# Recognition of peptide deformylase by a minibinder

A tyrosine projects from a helix of peptide deformylase from Pseudothermotoga lettingae, offering a broad aromatic surface to an approaching protein. This enzyme, which removes the formyl group from newly made polypeptides, is the target of a 70-residue minibinder. All structures and changes in binding described here are computed, and none is confirmed by measurement.

Target sequence: MVKKIRLLGDPVLRKKSKNVERVDETTISLIKDLFETMYATDGIGLAAPQIGVSLRIFVMDDGKPRVFINPEIIYKSEEKEIAEEGCLSVPEVFEDVERSKEVTVRYMNEHGEEVEESFVDYSARVVQHEYDHLQGVLFIDLIPSSRRFAIRKKLIEIVRQSQKTDYAERP

Starting binder: MSDEEKVRELAREYREEFLKNHPDISEEDKKILEEILENAVEMAKGDVELFRLAANRALRLIFEGEKFMM

A model of the two together, with the target as the first chain:
Amino acid sequence: MVKKIRLLGDPVLRKKSKNVERVDETTISLIKDLFETMYATDGIGLAAPQIGVSLRIFVMDDGKPRVFINPEIIYKSEEKEIAEEGCLSVPEVFEDVERSKEVTVRYMNEHGEEVEESFVDYSARVVQHEYDHLQGVLFIDLIPSSRRFAIRKKLIEIVRQSQKTDYAERP
Amino acid sequence: MSDEEKVRELAREYREEFLKNHPDISEEDKKILEEILENAVEMAKGDVELFRLAANRALRLIFEGEKFMM
């Protein structure tokens, strides 16, 4: 099922997500919702908190669909790259963010198997971006304070939209 | 036909249609196409619509150069 994307201002985006204890039917249903929502919103990745679920799960499809359950970044390269990021939870905001050029992630897949995998360049950037959602961190936390101040009116507008949507969702 | 067989049949149709529309495709790109479609089959787990979403996404990303939001 395609789910509503939670926007900046929703408390769920600021929580540390909980580990998944079992890959059960509920977990599989959540994974399906994440993929369907990601594809419907033209995302390359999506974290469970972004659809209102505070669990340590994100999905990514950089040409190969992957599920990351209970991910841990176990290596980050010293080499870094600055590039533009956007986020489905912070619409119409694009800012340069510094990320490690390579990361290695240890995670559990949808079959309950432990996987260790390295990502480079754009895929590494996406992994770090989605991993941060599980920590309650948004990409706008990582930009210079001068940039954050410059875009403050847009960020405030998004927060107000998030609060109005939550209150007004009743039929 | 099982749901998984239906998805694999759809993957074969996707492959045939892509090759028909790209007669000059390189062997390298043909291999990439095969990998994309197999990945979508595996992820879909017999869900036809999820297969379509994944396959179409990968074609747009890899062969059409489209960009997507993080």

In the starting model, binder residues Met43, Leu50, Leu53, Ala54 and Arg57 surround that tyrosine, the target's Tyr39. The binder's tail, Phe68, Met69 and Met70, occupies a second patch around target Ile44. Each mutant is made from and compared with the working design, the best sequence so far.

## 1. Positions 43 and 53

With methionine 43 changed to phenylalanine and leucine 53 to arginine, predicted affinity stays about level with that of the starting design. Phe43 takes over methionine's contacts with target Phe35, Tyr39 and Pro65, and Arg53 lies against target Tyr39 as leucine does, plausibly through its aliphatic stem. Binder Ala54 loses that tyrosine while Arg57 gains target Asp61. Neither substitution is kept.

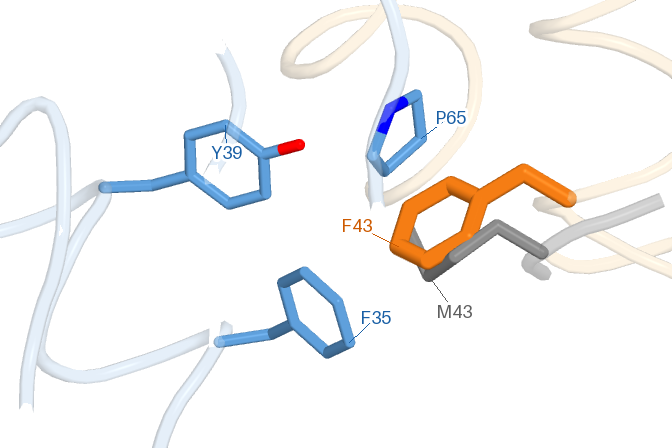
Methionine 43 to phenylalanine beside target Phe35, Tyr39 and Pro65, with the old side chain gray, the new one orange and target residues blue. In every panel, a dashed line is a polar contact in that particular model; the description keeps to bonds found in a majority of the models.

## 2. Positions 53 and 68

Relative to the working design, the mutant with leucine 53 to isoleucine and phenylalanine 68 to leucine is predicted to bind far worse. Ile53 still meets target Tyr39, but Leu68 trades contact with target Asp42 for Gly43, and binder Met69 loses its backbone hydrogen bond to Asp42. The aromatic ring may help seat the tail, although isoleucine could share the blame.

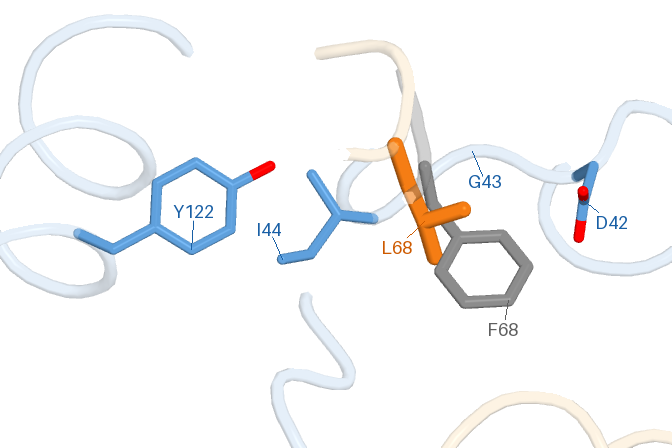
Phenylalanine 68 to leucine, with target Asp42, Gly43, Ile44 and Tyr122.

## 3. Positions 61 and 70

All told, the leucine 61 to proline, methionine 70 to alanine mutant is expected to bind much more weakly. Leu61 normally touches target Asp62, and Met70 fills a pocket lined by target Glu85, Tyr122, Val126 and His129. The mutant cannot be placed reliably. Proline probably disturbs the binder's third helix, and alanine would leave the pocket largely empty.

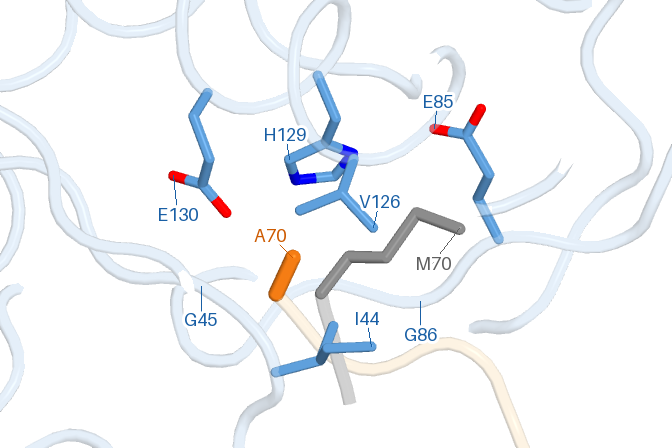
Methionine 70 to alanine, with target Ile44, Glu85, Val126 and His129.

## 4. Positions 47 and 60

Computed affinity falls sharply following aspartate 47 to glycine and arginine 60 to tyrosine. The substitutions remove the salt bridges from binder Asp47 to target Lys32 and from binder Arg60 to target Asp42, and no dependable binding mode emerges. These charge pairs may orient the binder, but their contributions cannot be separated here.

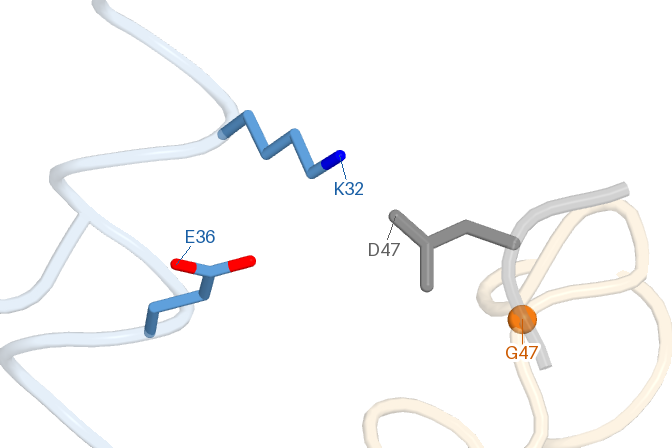
Aspartate 47 to glycine, with target Lys32 and Glu36.

## 5. Positions 39 and 70

Against the working design, asparagine 39 to tryptophan with methionine 70 to glutamine is predicted to bind far worse. Binder Asn39 rests on target Lys64, but the mutant's placement is too uncertain to assign new contacts. Glutamine approaches methionine in length, yet burying its polar amide beside target Val126 may be costly. Tryptophan's bulk could also interfere.

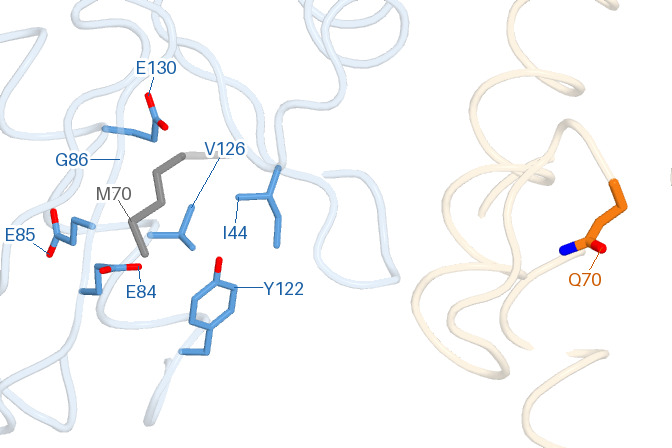
Methionine 70 to glutamine, laid onto the earlier design's pose, with target Ile44, Glu85, Tyr122 and Val126.

## 6. Positions 43 and 48

Overall, the methionine 43 to leucine, valine 48 to glutamine mutant binds more strongly in the prediction. Leu43 meets the same target residues as methionine, Phe35, Tyr39 and Pro65, and position 48 has no lasting target contact before or after. The contacts do not explain the gain, though the less flexible leucine may be easier to immobilize. Both substitutions enter the working design.

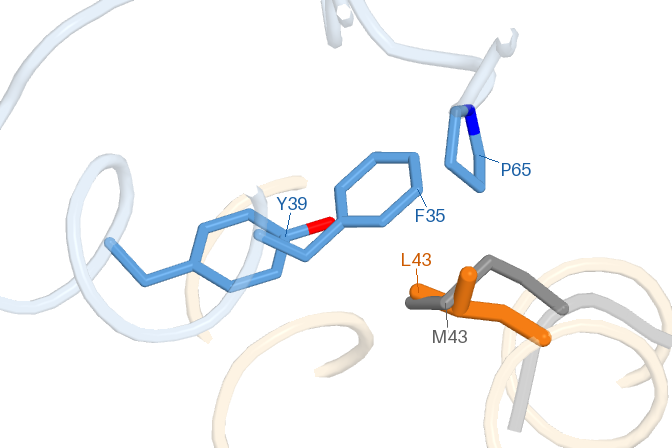
Methionine 43 to leucine, with target Phe35, Tyr39 and Pro65.

## 7. Positions 39 and 53

Following asparagine 39 to glutamate and leucine 53 to threonine, predicted affinity drops far below that of the new working design. There, Asn39 only grazes the target loop from Gly63 to Pro65, while Leu53 covers target Glu36 and Tyr39. The mutant has no convincing placement. Threonine may offer too little nonpolar surface, and any attraction between glutamate and target Lys64 appears insufficient to compensate.

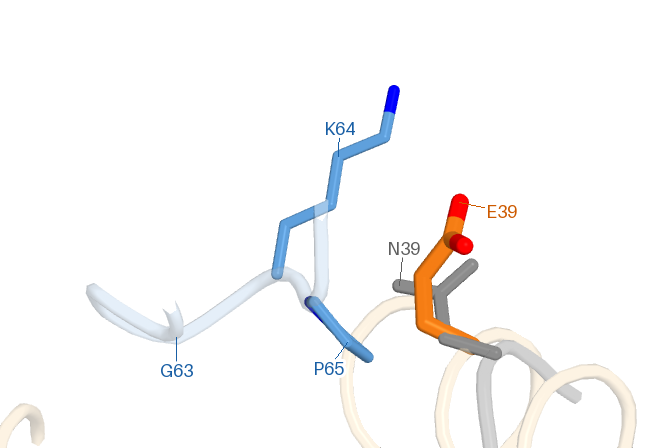
Asparagine 39 to glutamate, with target Gly63, Lys64 and Pro65.

## 8. Positions 53 and 57

Compared with the working design, leucine 53 to valine with arginine 57 to leucine is expected to bind far worse. Both new residues touch target Tyr39, but Val53 no longer reaches target Glu36, and Leu57 cannot supply arginine's hydrogen bond to the backbone of target Gly43. Contact with the tyrosine alone seems insufficient.

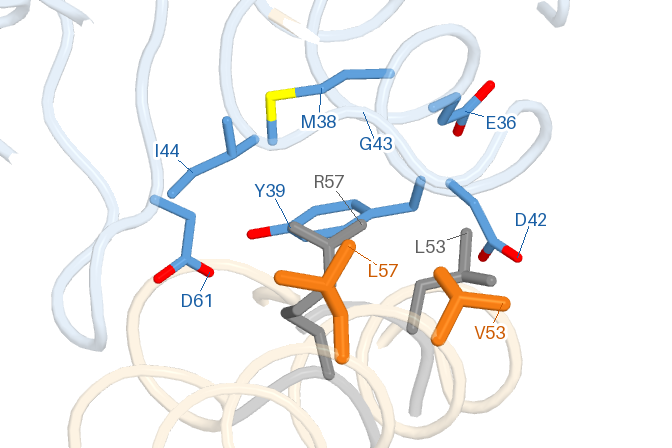
Arginine 57 to leucine and leucine 53 to valine, with target Glu36, Tyr39 and Gly43.

## 9. Positions 62 and 68

Taken together, isoleucine 62 to leucine and phenylalanine 68 to valine give much weaker modelled binding. Position 62 loses its faint contact with target Gly63. Val68 keeps target Ile44 but loses Asp42, which now has the like charge of binder Glu66 nearby. As in mutant 2, a smaller aliphatic residue appears to be a poor replacement for the ring.

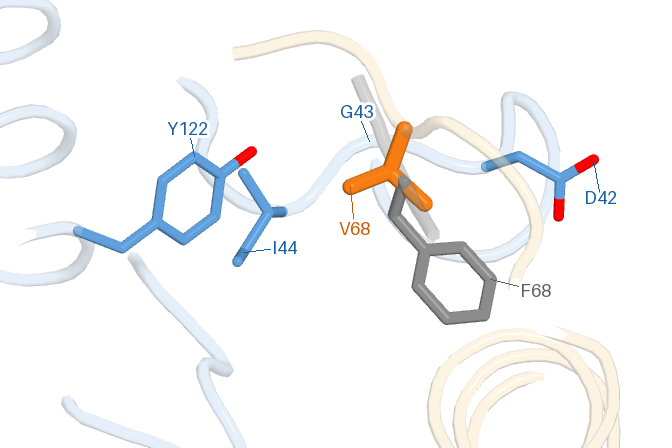
Phenylalanine 68 to valine, with target Asp42, Gly43, Ile44 and Tyr122.

## 10. Positions 39 and 61

Predicted affinity decreases greatly after asparagine 39 to arginine and leucine 61 to phenylalanine. Arg39 lies against target Lys64 and Pro65, Phe61 adds target Ile44 and Tyr122 to leucine's contact with Asp62, and binder Arg57 gains a salt bridge to target Asp61. These additions leave the loss unexplained, although the new ring may intrude on surface that the binder's tail uses.

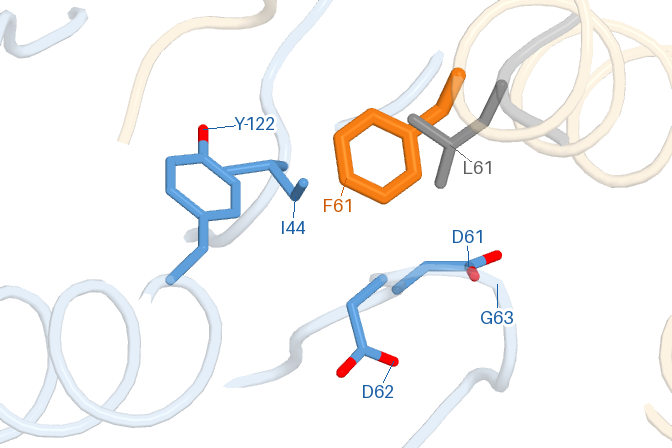
Leucine 61 to phenylalanine, with target Ile44, Asp62 and Tyr122.

## 11. Positions 60 and 68

Relative to the working design, arginine 60 to valine with phenylalanine 68 to lysine is computed to bind far worse. Target Asp42 loses its salt bridge with binder Arg60, its packing against Phe68 and its backbone hydrogen bond with Met69. Lys68 also leaves target Ile44 and merely brushes Tyr122. A loosened hold on this target loop is the likely cause.

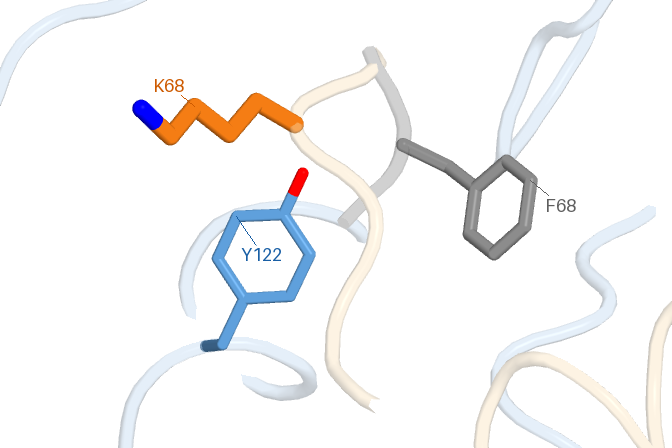
Phenylalanine 68 to lysine near target Tyr122, with the old binder laid onto the new pose.

## 12. Positions 57 and 70

All told, the arginine 57 to lysine, methionine 70 to tyrosine mutant is predicted to bind much more weakly. Lys57 preserves the contact with target Tyr39 and the hydrogen bond to Gly43. Tyr70 keeps methionine's pocket neighbors and adds target Ile44 and a backbone hydrogen bond to Gly86. No lost contact accounts for the result; the rigid ring may fit poorly, or lysine may imitate arginine imperfectly.

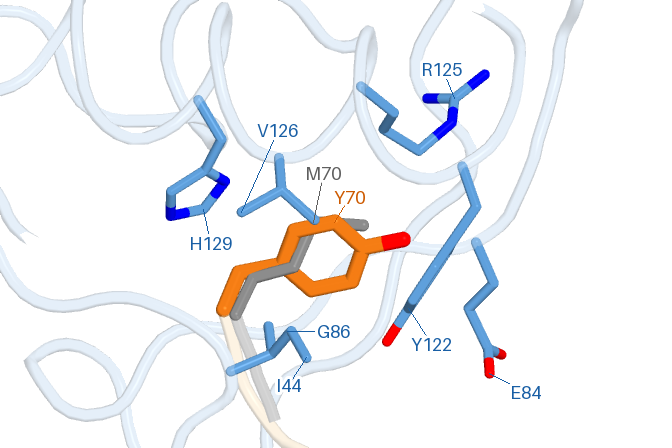
Methionine 70 to tyrosine, with target Ile44, Gly86, Tyr122, Val126 and His129.

## 13. Positions 50 and 69

Expected affinity falls steeply following leucine 50 to glutamate and methionine 69 to lysine. In the working design, Leu50 leans on target Tyr39 and Met69 nestles among target Gly86, Cys87, Leu88 and Phe94. The mutant yields no trustworthy complex. Both substitutions put charge at largely nonpolar contacts, where shedding water is probably expensive.

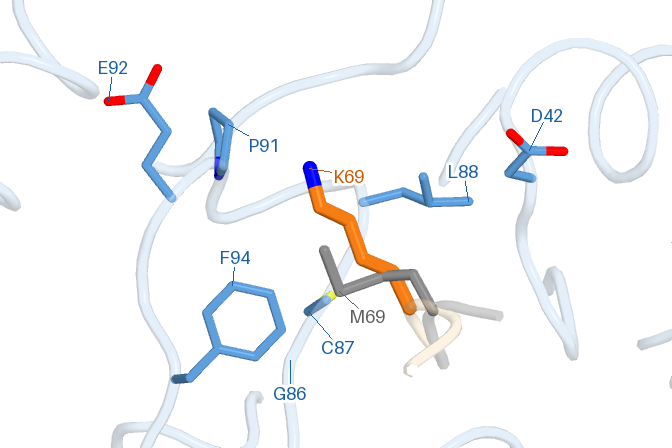
Methionine 69 to lysine, with target Gly86, Cys87, Leu88 and Phe94.

## 14. Positions 39 and 53

Against the working design, asparagine 39 to tyrosine with leucine 53 to methionine is predicted to bind better. The binder's new Tyr39 settles against target Lys64 and Pro65, which asparagine only skims. Met53 retains target Glu36 and Tyr39 and extends to Ala40, while binder Leu50 gains target Lys32. Broader packing at either substituted position could explain the gain, and both substitutions are carried forward.

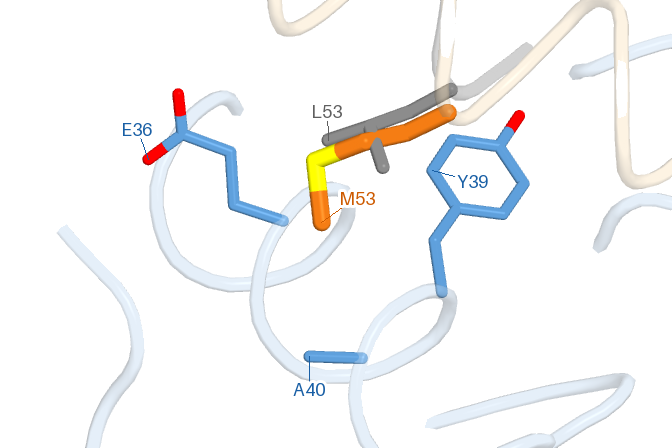
Leucine 53 to methionine, with target Glu36, Tyr39 and Ala40.

## 15. Positions 57 and 69

Overall, the arginine 57 to aspartate, methionine 69 to arginine mutant binds much more weakly in the model. The binder sits differently: Asp57 leaves target Tyr39 and Gly43 for a salt bridge with target Arg14, and Arg69 has no stable partner in place of methionine's pocket and backbone hydrogen bonds. As in mutant 13, the pocket seems unsuited to a positive charge, though the charge reversal at 57 may matter as much.

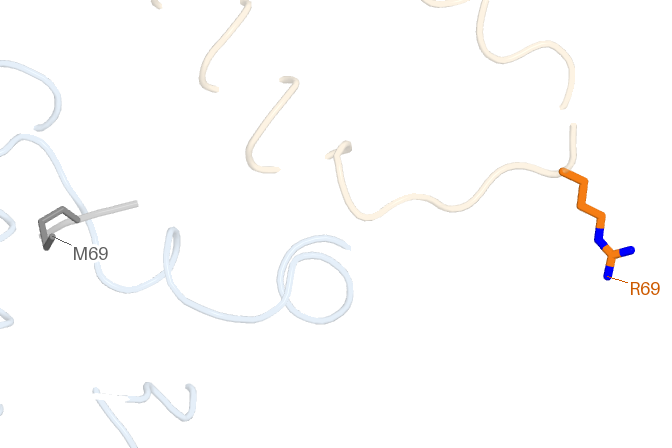
Methionine 69 to arginine, with the old binder laid onto the new pose and no target residue close enough to draw.

## 16. Positions 60 and 61

Predicted affinity declines sharply with arginine 60 to glutamine and leucine 61 to histidine. Gln60 gives up the salt bridge to target Asp42 and finds no replacement. His61 keeps target Asp62 and, like phenylalanine in mutant 10, spreads onto Ile44 and Tyr122. Both the missing charge and the added ring may contribute.

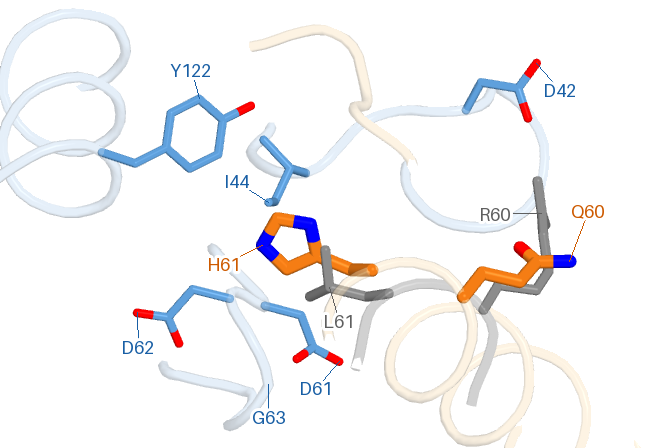
Leucine 61 to histidine and arginine 60 to glutamine, with target Asp42, Ile44, Asp62 and Tyr122.

## 17. Positions 43 and 61

Relative to the working design, leucine 43 to phenylalanine with leucine 61 to histidine is expected to bind worse. Phe43 keeps leucine's partners and His61 again adds target Ile44 and Tyr122, but binder Tyr39 loses target Pro65 and binder Leu50 loses target Lys32. The penalty is smaller than in mutant 16, which shares His61, suggesting that retaining Arg60 helps.

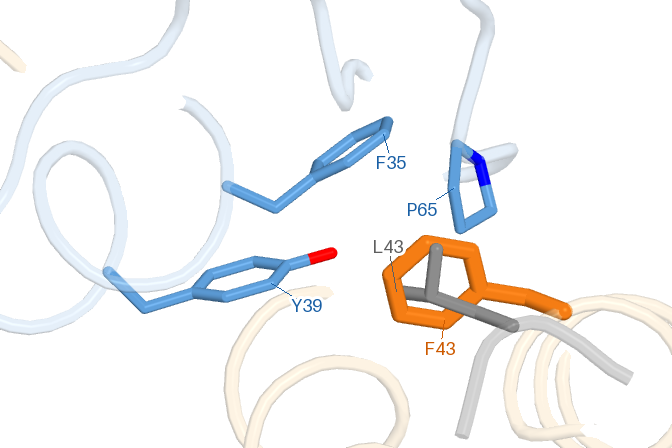
Leucine 43 to phenylalanine, with target Phe35, Tyr39 and Pro65.

## What the target wants from a binder

The best design is mutant 14, predicted to bind far better than the start and with a confidently modelled interface. It combines asparagine 39 to tyrosine, methionine 43 to leucine, valine 48 to glutamine and leucine 53 to methionine.

Final binder: MSDEEKVRELAREYREEFLKNHPDISEEDKKILEEILEYAVELAKGDQELFRMAANRALRLIFEGEKFMM

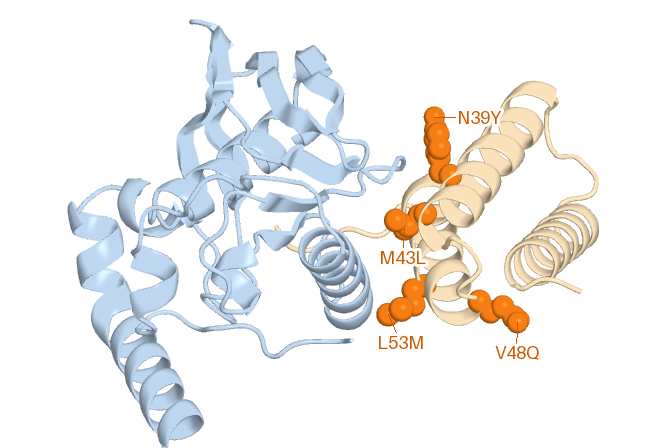
The final complex, with the target pale blue, the binder pale orange and side chains that differ from the start as orange spheres.

Because substitutions come in pairs, preferences at single positions are inferences. Around the target's Tyr39, the predictions favor nonpolar packing from binder Leu43, Leu50, Met53 and Ala54. Position 53 appears to want reach: methionine accompanies a gain and arginine little change, whereas every mutant with a beta-branched residue there fares much worse. At the rim, a tyrosine at binder position 39 suits target Lys64 and Pro65.

In the binder's tail, the predictions favor an aromatic Phe68 against target Asp42 and Ile44, and flexible, uncharged methionines at 69 and 70 in their pockets. They also favor keeping the polar links from binder Arg57 to the backbone of target Gly43, from Arg60 to target Asp42 and, less certainly, from Asp47 to target Lys32.

They disfavor charged residues in the tail, smaller residues at 68, alanine, glutamine or tyrosine at 70, and proline or an aromatic ring in place of Leu61, even where such changes add contacts.